# A nanobody against a Zooshikella DUF503 protein

The target, a DUF503 domain-containing protein from Zooshikella (possibly one domain of it): MHIRLIIFSLQLPGCRSLKEKRQRMAGFKDKFGRLSNVAVTESDYHNSHDLAEWNAVIISKDKQTIERITSQIESGLTSMDVVITEVKSEWI

The starting nanobody: EVQLVESGGGLVQAGGSLRLFCAASGFTVSNYVMAWLRQAPGKRREWVALINNNGAIYYADSVKDRFTISRDNAKNTVSLQMNSLKPEDTAIYFCARLEYGARTLWGQGTQVTVSS

A model of the two together, with the target as the first chain:
Amino acid sequence: MHIRLIIFSLQLPGCRSLKEKRQRMAGFKDKFGRLSNVAVTESDYHNSHDLAEWNAVIISKDKQTIERITSQIESGLTSMDVVITEVKSEWI
Amino acid sequence: EVQLVESGGGLVQAGGSLRLFCAASGFTVSNYVMAWLRQAPGKRREWVALINNNGAIYYADSVKDRFTISRDNAKNTVSLQMNSLKPEDTAIYFCARLEYGARTLWGQGTQVTVSS
């Protein structure tokens, strides 16, 4: 069983309110937070309308499955007009 | 502010049982990924049990079917029931709120010693 911890640093261009940020990020949270082997939590910038920081925990017996899910998260963020400014990860 | 405090460690004979407790303050355990990890002398720290914020539970292969993680949302605690203990389970056990790198919140650890 492998566990990957990931932190995503994000910018939301053109986002002008916390309500708009919550609406954009709700789609992300709904899509990826429902997976039984993925947990996503906002870890910083809770009061910023155009910055966000999210952690993901991904668990699988297969590292290749974790890599595929990581790529799906990155693609999902890009498709939501969210700019990924940094991605850091570690295995535990 | 935010804190984790472990308890329940001790000395036990092989085949015995212990229950560890982790009390959280300053945050709600059900909003985070909570885990138990352990570190034996001279070894790297390893995870043993984990409960996701959605309630999904995972175990390391070495403890599967012997250890049970549970969460009590009313008391804001996480517990680890350890059964059929073996000498190789001897370690310092840590409760953690898992996030990337330095954002992980750690308890102080509680020693578990299993004698043969």

The site lies mostly on the target's strands. It includes hydrophobic residues (I3, L5, I7, A39, V57, I59) and polar or charged ones (T41, D44, E53, N55, K88, S89, E90), with M1, L35, S36, N37 and I92 in loops. Numbering runs sequentially along each chain and follows no antibody scheme.

All structures and binding outcomes here are computed predictions, and none comes from an experiment. Each mutant is made from, and compared with, the incumbent, the best design so far.

## The CDR2 loop

What does N53W+Y59M do in CDR2? The mutant is predicted to bind far worse. Binder N53 only grazes target A39, V40 and T41, and binder Y59 has no stable contact, yet the mutant cannot be placed reliably on the target. Such sparse contacts do not explain the loss, and neither swap can be blamed alone.

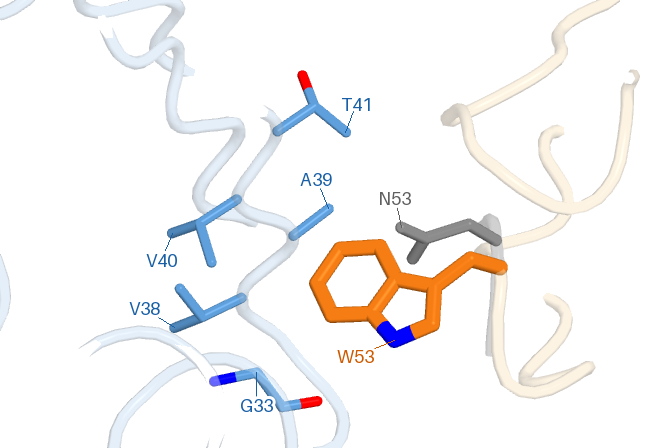
N53W near target G33 and V38 to T41, with the old side chain gray, the new one orange and target residues blue. In every panel, a dashed line is a polar contact in that particular model; some don't hold up in repeat predictions, and the text doesn't count them.

How does Y58H fare in the same loop? Predicted binding is about the same, so the starting design stays. The tyrosine lies against target M1 and I59 and hydrogen-bonds to the S36 backbone. Histidine keeps that bond and I59, trading M1 for N37. Neighbouring CDR2 residues gain contacts while binder Y100 loses target L5, with no net benefit.

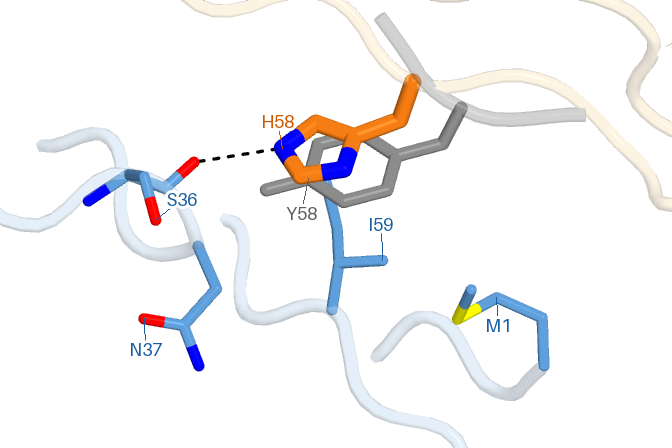
Y58H beside target M1, S36, N37 and I59.

## CDR3 on the strands

What follows from L98G in CDR3? The predicted effect is strongly negative. Leucine rests on target I92, whereas the glycine mutant has no dependable pose. Glycine removes a hydrophobic side chain and loosens the backbone, and either could unsettle the loop.

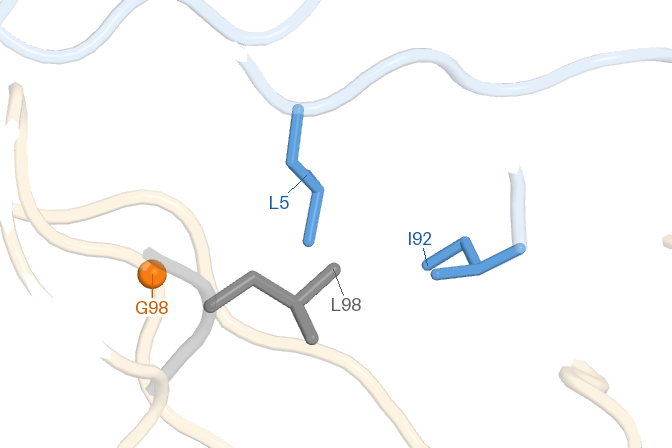
L98G laid onto the incumbent's pose, with target L5 and I92.

What about Y100D, further along the loop? This swap is expected to hurt badly. The tyrosine spans target L5, I7, K88, S89 and E90, and its backbone hydrogen-bonds to target N55. With aspartate, no convincing complex emerges. A short, charged side chain probably cannot cover the hydrophobic surface under the ring.

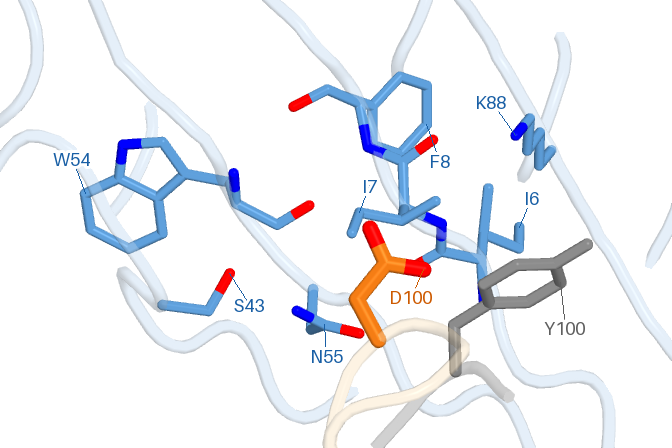
Y100D laid onto the incumbent's pose, near target I7, S43, N55 and K88.

How does Y100W+G101Y compare? It is predicted to bind much worse. The swaps alter both the broad packing of binder Y100 and the glycine whose backbone bonds to target E90, and the pose becomes uncertain. Crowding is plausible, though the two effects cannot be separated.

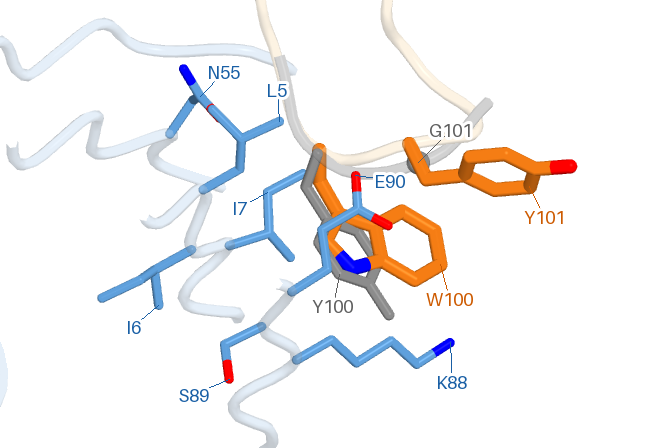
Y100W+G101Y near target L5, I7, N55, K88 and E90.

## CDR2 and neighbouring CDR1

What does Y58W change in CDR2? Its predicted effect is roughly neutral, and it is not kept. Tryptophan gives up the hydrogen bond to target S36 but lies against M1, S36, N37 and I59. The wider packing may offset the missing bond.

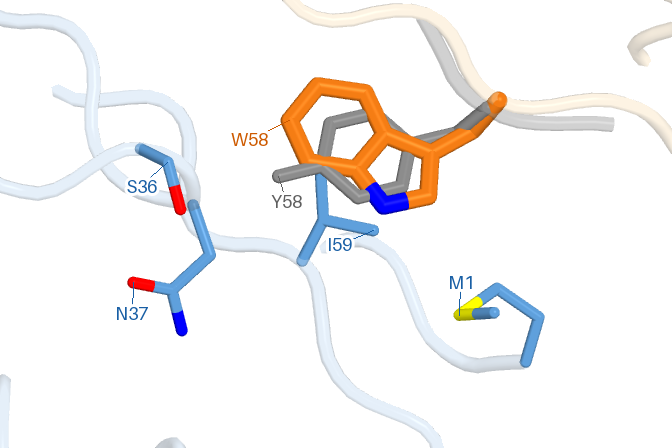
Y58W beside target M1, S36, N37 and I59.

What is the effect of V33I in CDR1? The mutant is predicted to bind far worse. Valine sits against target V57, and with isoleucine the binder has no trustworthy placement. Since the swap adds just one carbon, the space here may be tight.

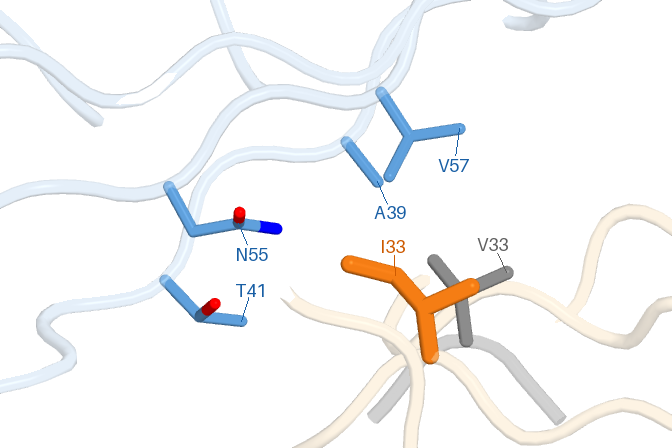
V33I with target A39, T41, N55 and V57.

Back in CDR2, how does Y58S do? It is expected to hurt. Serine loses target M1 and the S36 hydrogen bond, and only brushes I59. New contacts, from binder A56 to target S36 and binder R103 to target I7, apparently do not make up for the ring.

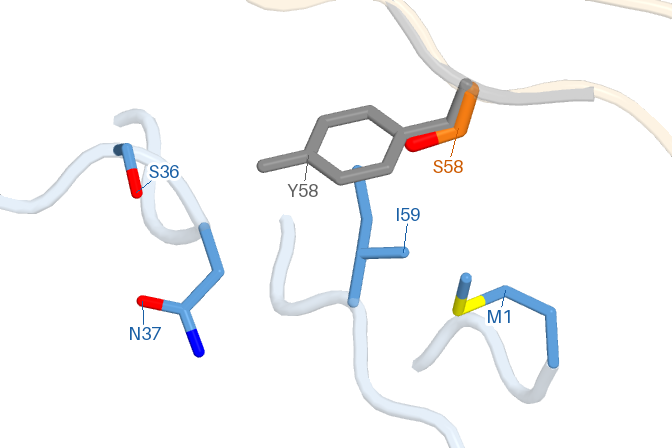
Y58S beside target M1, S36, N37 and I59.

And Y58F? This mutant is predicted to bind better and becomes the incumbent. Phenylalanine lacks the bond to target S36 and packs against N37 and I59, where tyrosine meets M1 and I59. Binder A56 also settles against target S36. Taken together, the swaps at 58 suggest that a ring matters more than the hydrogen bond, perhaps because the bond does not repay stripping water from a polar group.

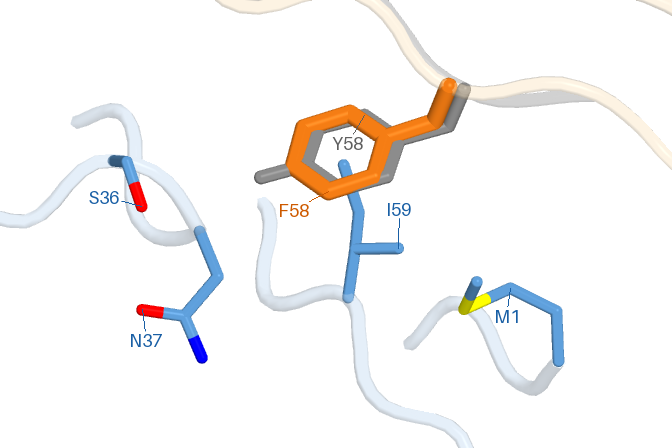
Y58F beside target M1, S36, N37 and I59.

## CDR3 packing and charge

With F58 in place, what does L98W+R103I do? The predicted effect is large and negative. In the incumbent, L98 touches target I92 and R103 forms salt bridges with target D44 and E53. The mutant has no reliable pose. Extra bulk at 98, lost charge pairing at 103, or both could be responsible.

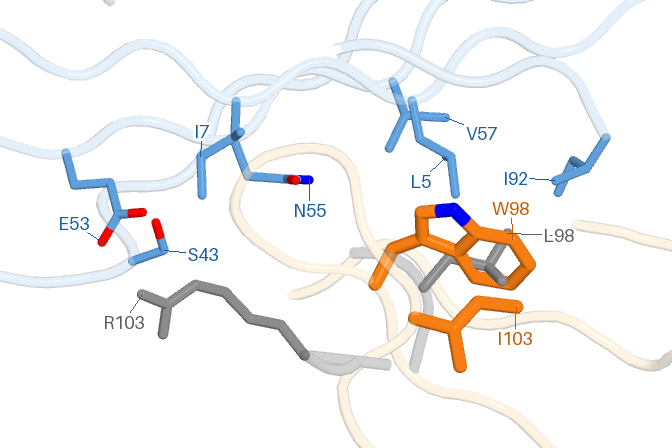
L98W+R103I laid onto the incumbent's pose, near target L5, I7, E53 and I92.

How does F58W+Y100K fare, spanning CDR2 and CDR3? It is predicted to bind much worse. Binder F58 covers target N37 and I59, and binder Y100 covers the patch around target L5 and I7, but the mutant's placement is unresolved. Tryptophan at 58 is tolerated in the starting design, so lysine is the likelier cause, although it is not tested alone.

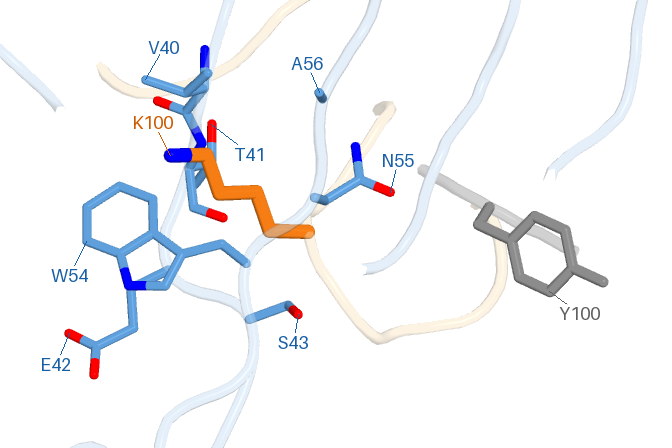
Y100K laid onto the incumbent's pose, near target T41, E42, S43 and N55.

What does Y100D do alongside F58? Again it is expected to hurt severely. No credible pose replaces the tyrosine's packing and its backbone bond to target N55. The gain in CDR2 seems unable to compensate for this change in CDR3.

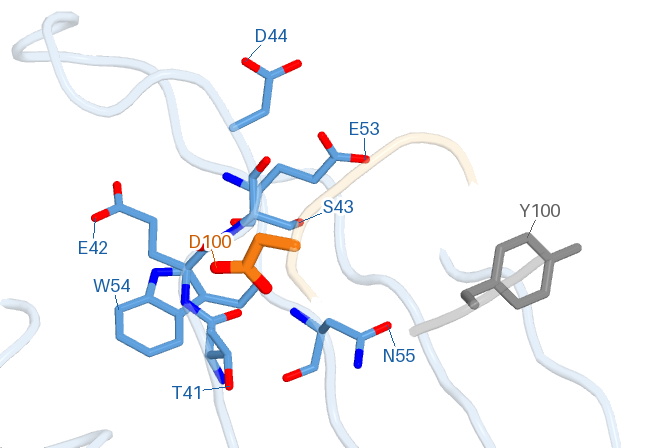
Y100D laid onto the incumbent's pose, near target S43, D44, E53 and N55.

## Across the binding loops

What comes of N52L in CDR2? The mutant is predicted to bind far better, so L52 joins F58 in the incumbent. Asparagine hydrogen-bonds to the target S36 backbone, whereas leucine nestles against target N37, A39 and I59. Binder L98 also gains target L5, while binder A56 eases off target S36. A nonpolar side chain of similar size probably suits the hydrophobic surface of target A39 and I59 better than an amide does.

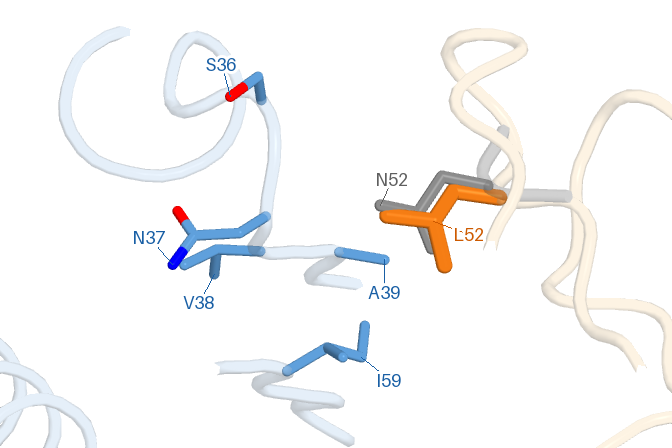
N52L with target S36, N37, V38, A39 and I59.

What about Y100L in CDR3? Its predicted effect is strongly negative. Leucine packs against the same target residues as tyrosine, but the backbone bond to target N55 disappears. Binder E99 also loses target N55, and binder R103 loses its salt bridge to target D44. Hydrophobicity alone appears insufficient, and the tyrosine may help position the whole loop.

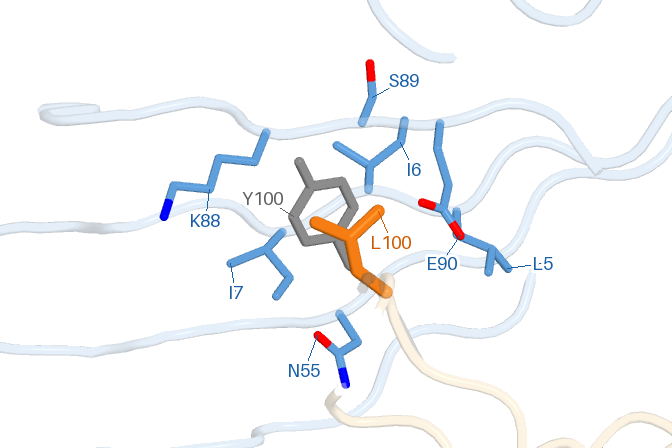
Y100L near target L5, I7, N55, K88 and E90.

How does N31D in CDR1 compare? Predicted binding is essentially unchanged, and the incumbent stands. Both side chains merely skim target T41, so the new charge probably stays in water.

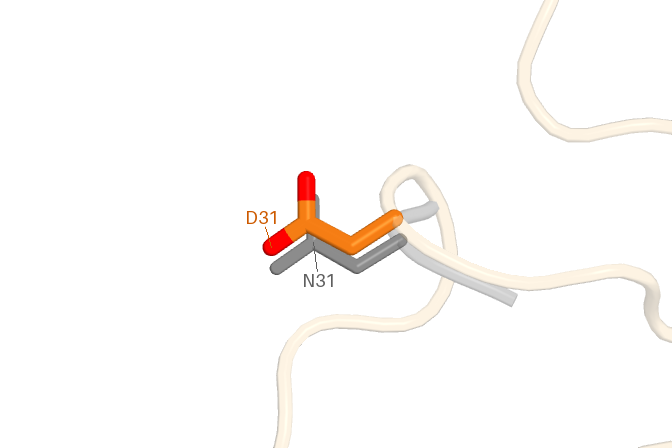
N31D, with no target residue close enough to be drawn.

What does L50W do at the start of CDR2? It is expected to hurt greatly. Leucine contacts target I3 and I59, and tryptophan adds M1. However, binder framework residue W47 loses target M1, binder L98 loses target L5, and binder R103 loses its bridge to target D44. The larger ring may gain its contact by displacing other parts of the interface.

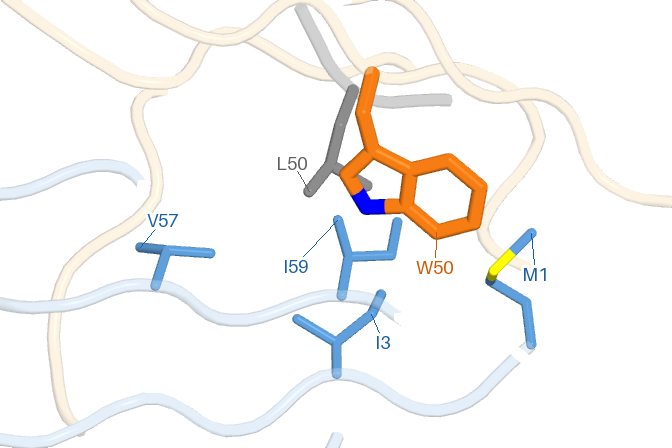
L50W with target M1, I3, V57 and I59.

What follows from A56N+E99L, in CDR2 and CDR3? The pair is expected to help, and both swaps enter the incumbent. Where alanine scarcely reaches target S36, asparagine hydrogen-bonds to its backbone. Leucine keeps the glutamate's contact with target N55 and adds T41. The added bond, the uncharged packing, or both may account for the gain, as neither swap is tested alone.

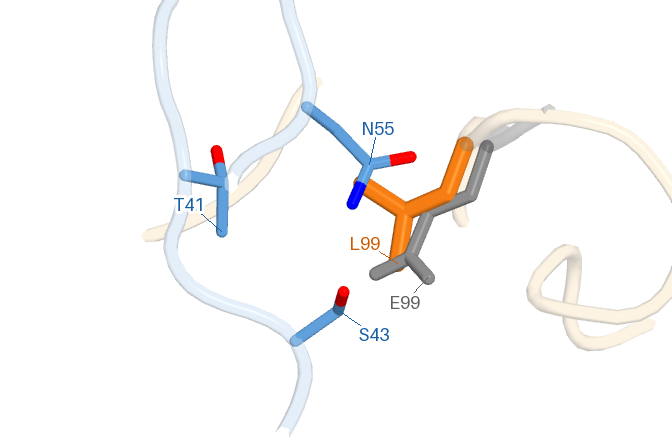
E99L with target T41, S43 and N55.

## The whole interface

The best design overall carries N52L+A56N+Y58F+E99L and is predicted to bind far better than the start.

Its sequence: EVQLVESGGGLVQAGGSLRLFCAASGFTVSNYVMAWLRQAPGKRREWVALILNNGNIFYADSVKDRFTISRDNAKNTVSLQMNSLKPEDTAIYFCARLLYGARTLWGQGTQVTVSS

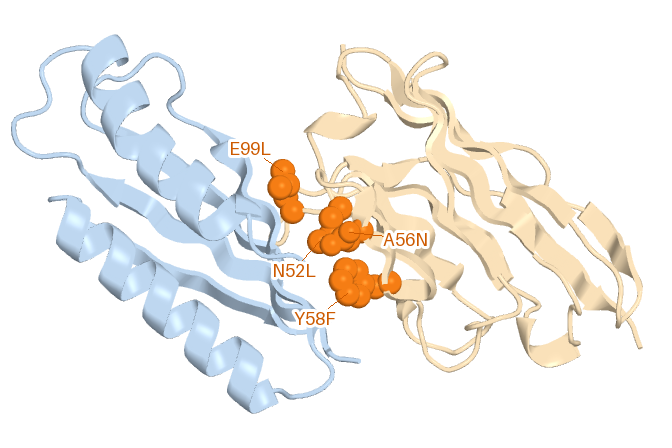
The final complex, with the target pale blue, the binder pale orange and side chains that differ from the start as orange spheres.

The predictions favor closely fitted hydrophobic side chains around target I59: leucines at binder 50 and 52 and phenylalanine at 58. Nearby, binder W47 covers target M1, I3 and I92, and binder V33 meets target V57. Asparagine at binder 56, bonding to target S36, and leucine at 99, against target T41 and N55, are supported only as a pair.

In CDR3, the predictions favor keeping L98 against target L5 and I92, G101 with its backbone bond to target E90, and a positive R103 facing target D44 and E53, though 101 and 103 are changed only alongside other swaps. Binder 100 is best left as tyrosine, which combines broad packing with a backbone bond to target N55.

They disfavor extra bulk at binder 33 and 50, cutting 58 down to serine or 98 to glycine, charged or aliphatic replacements at 100, and the pair N53W+Y59M.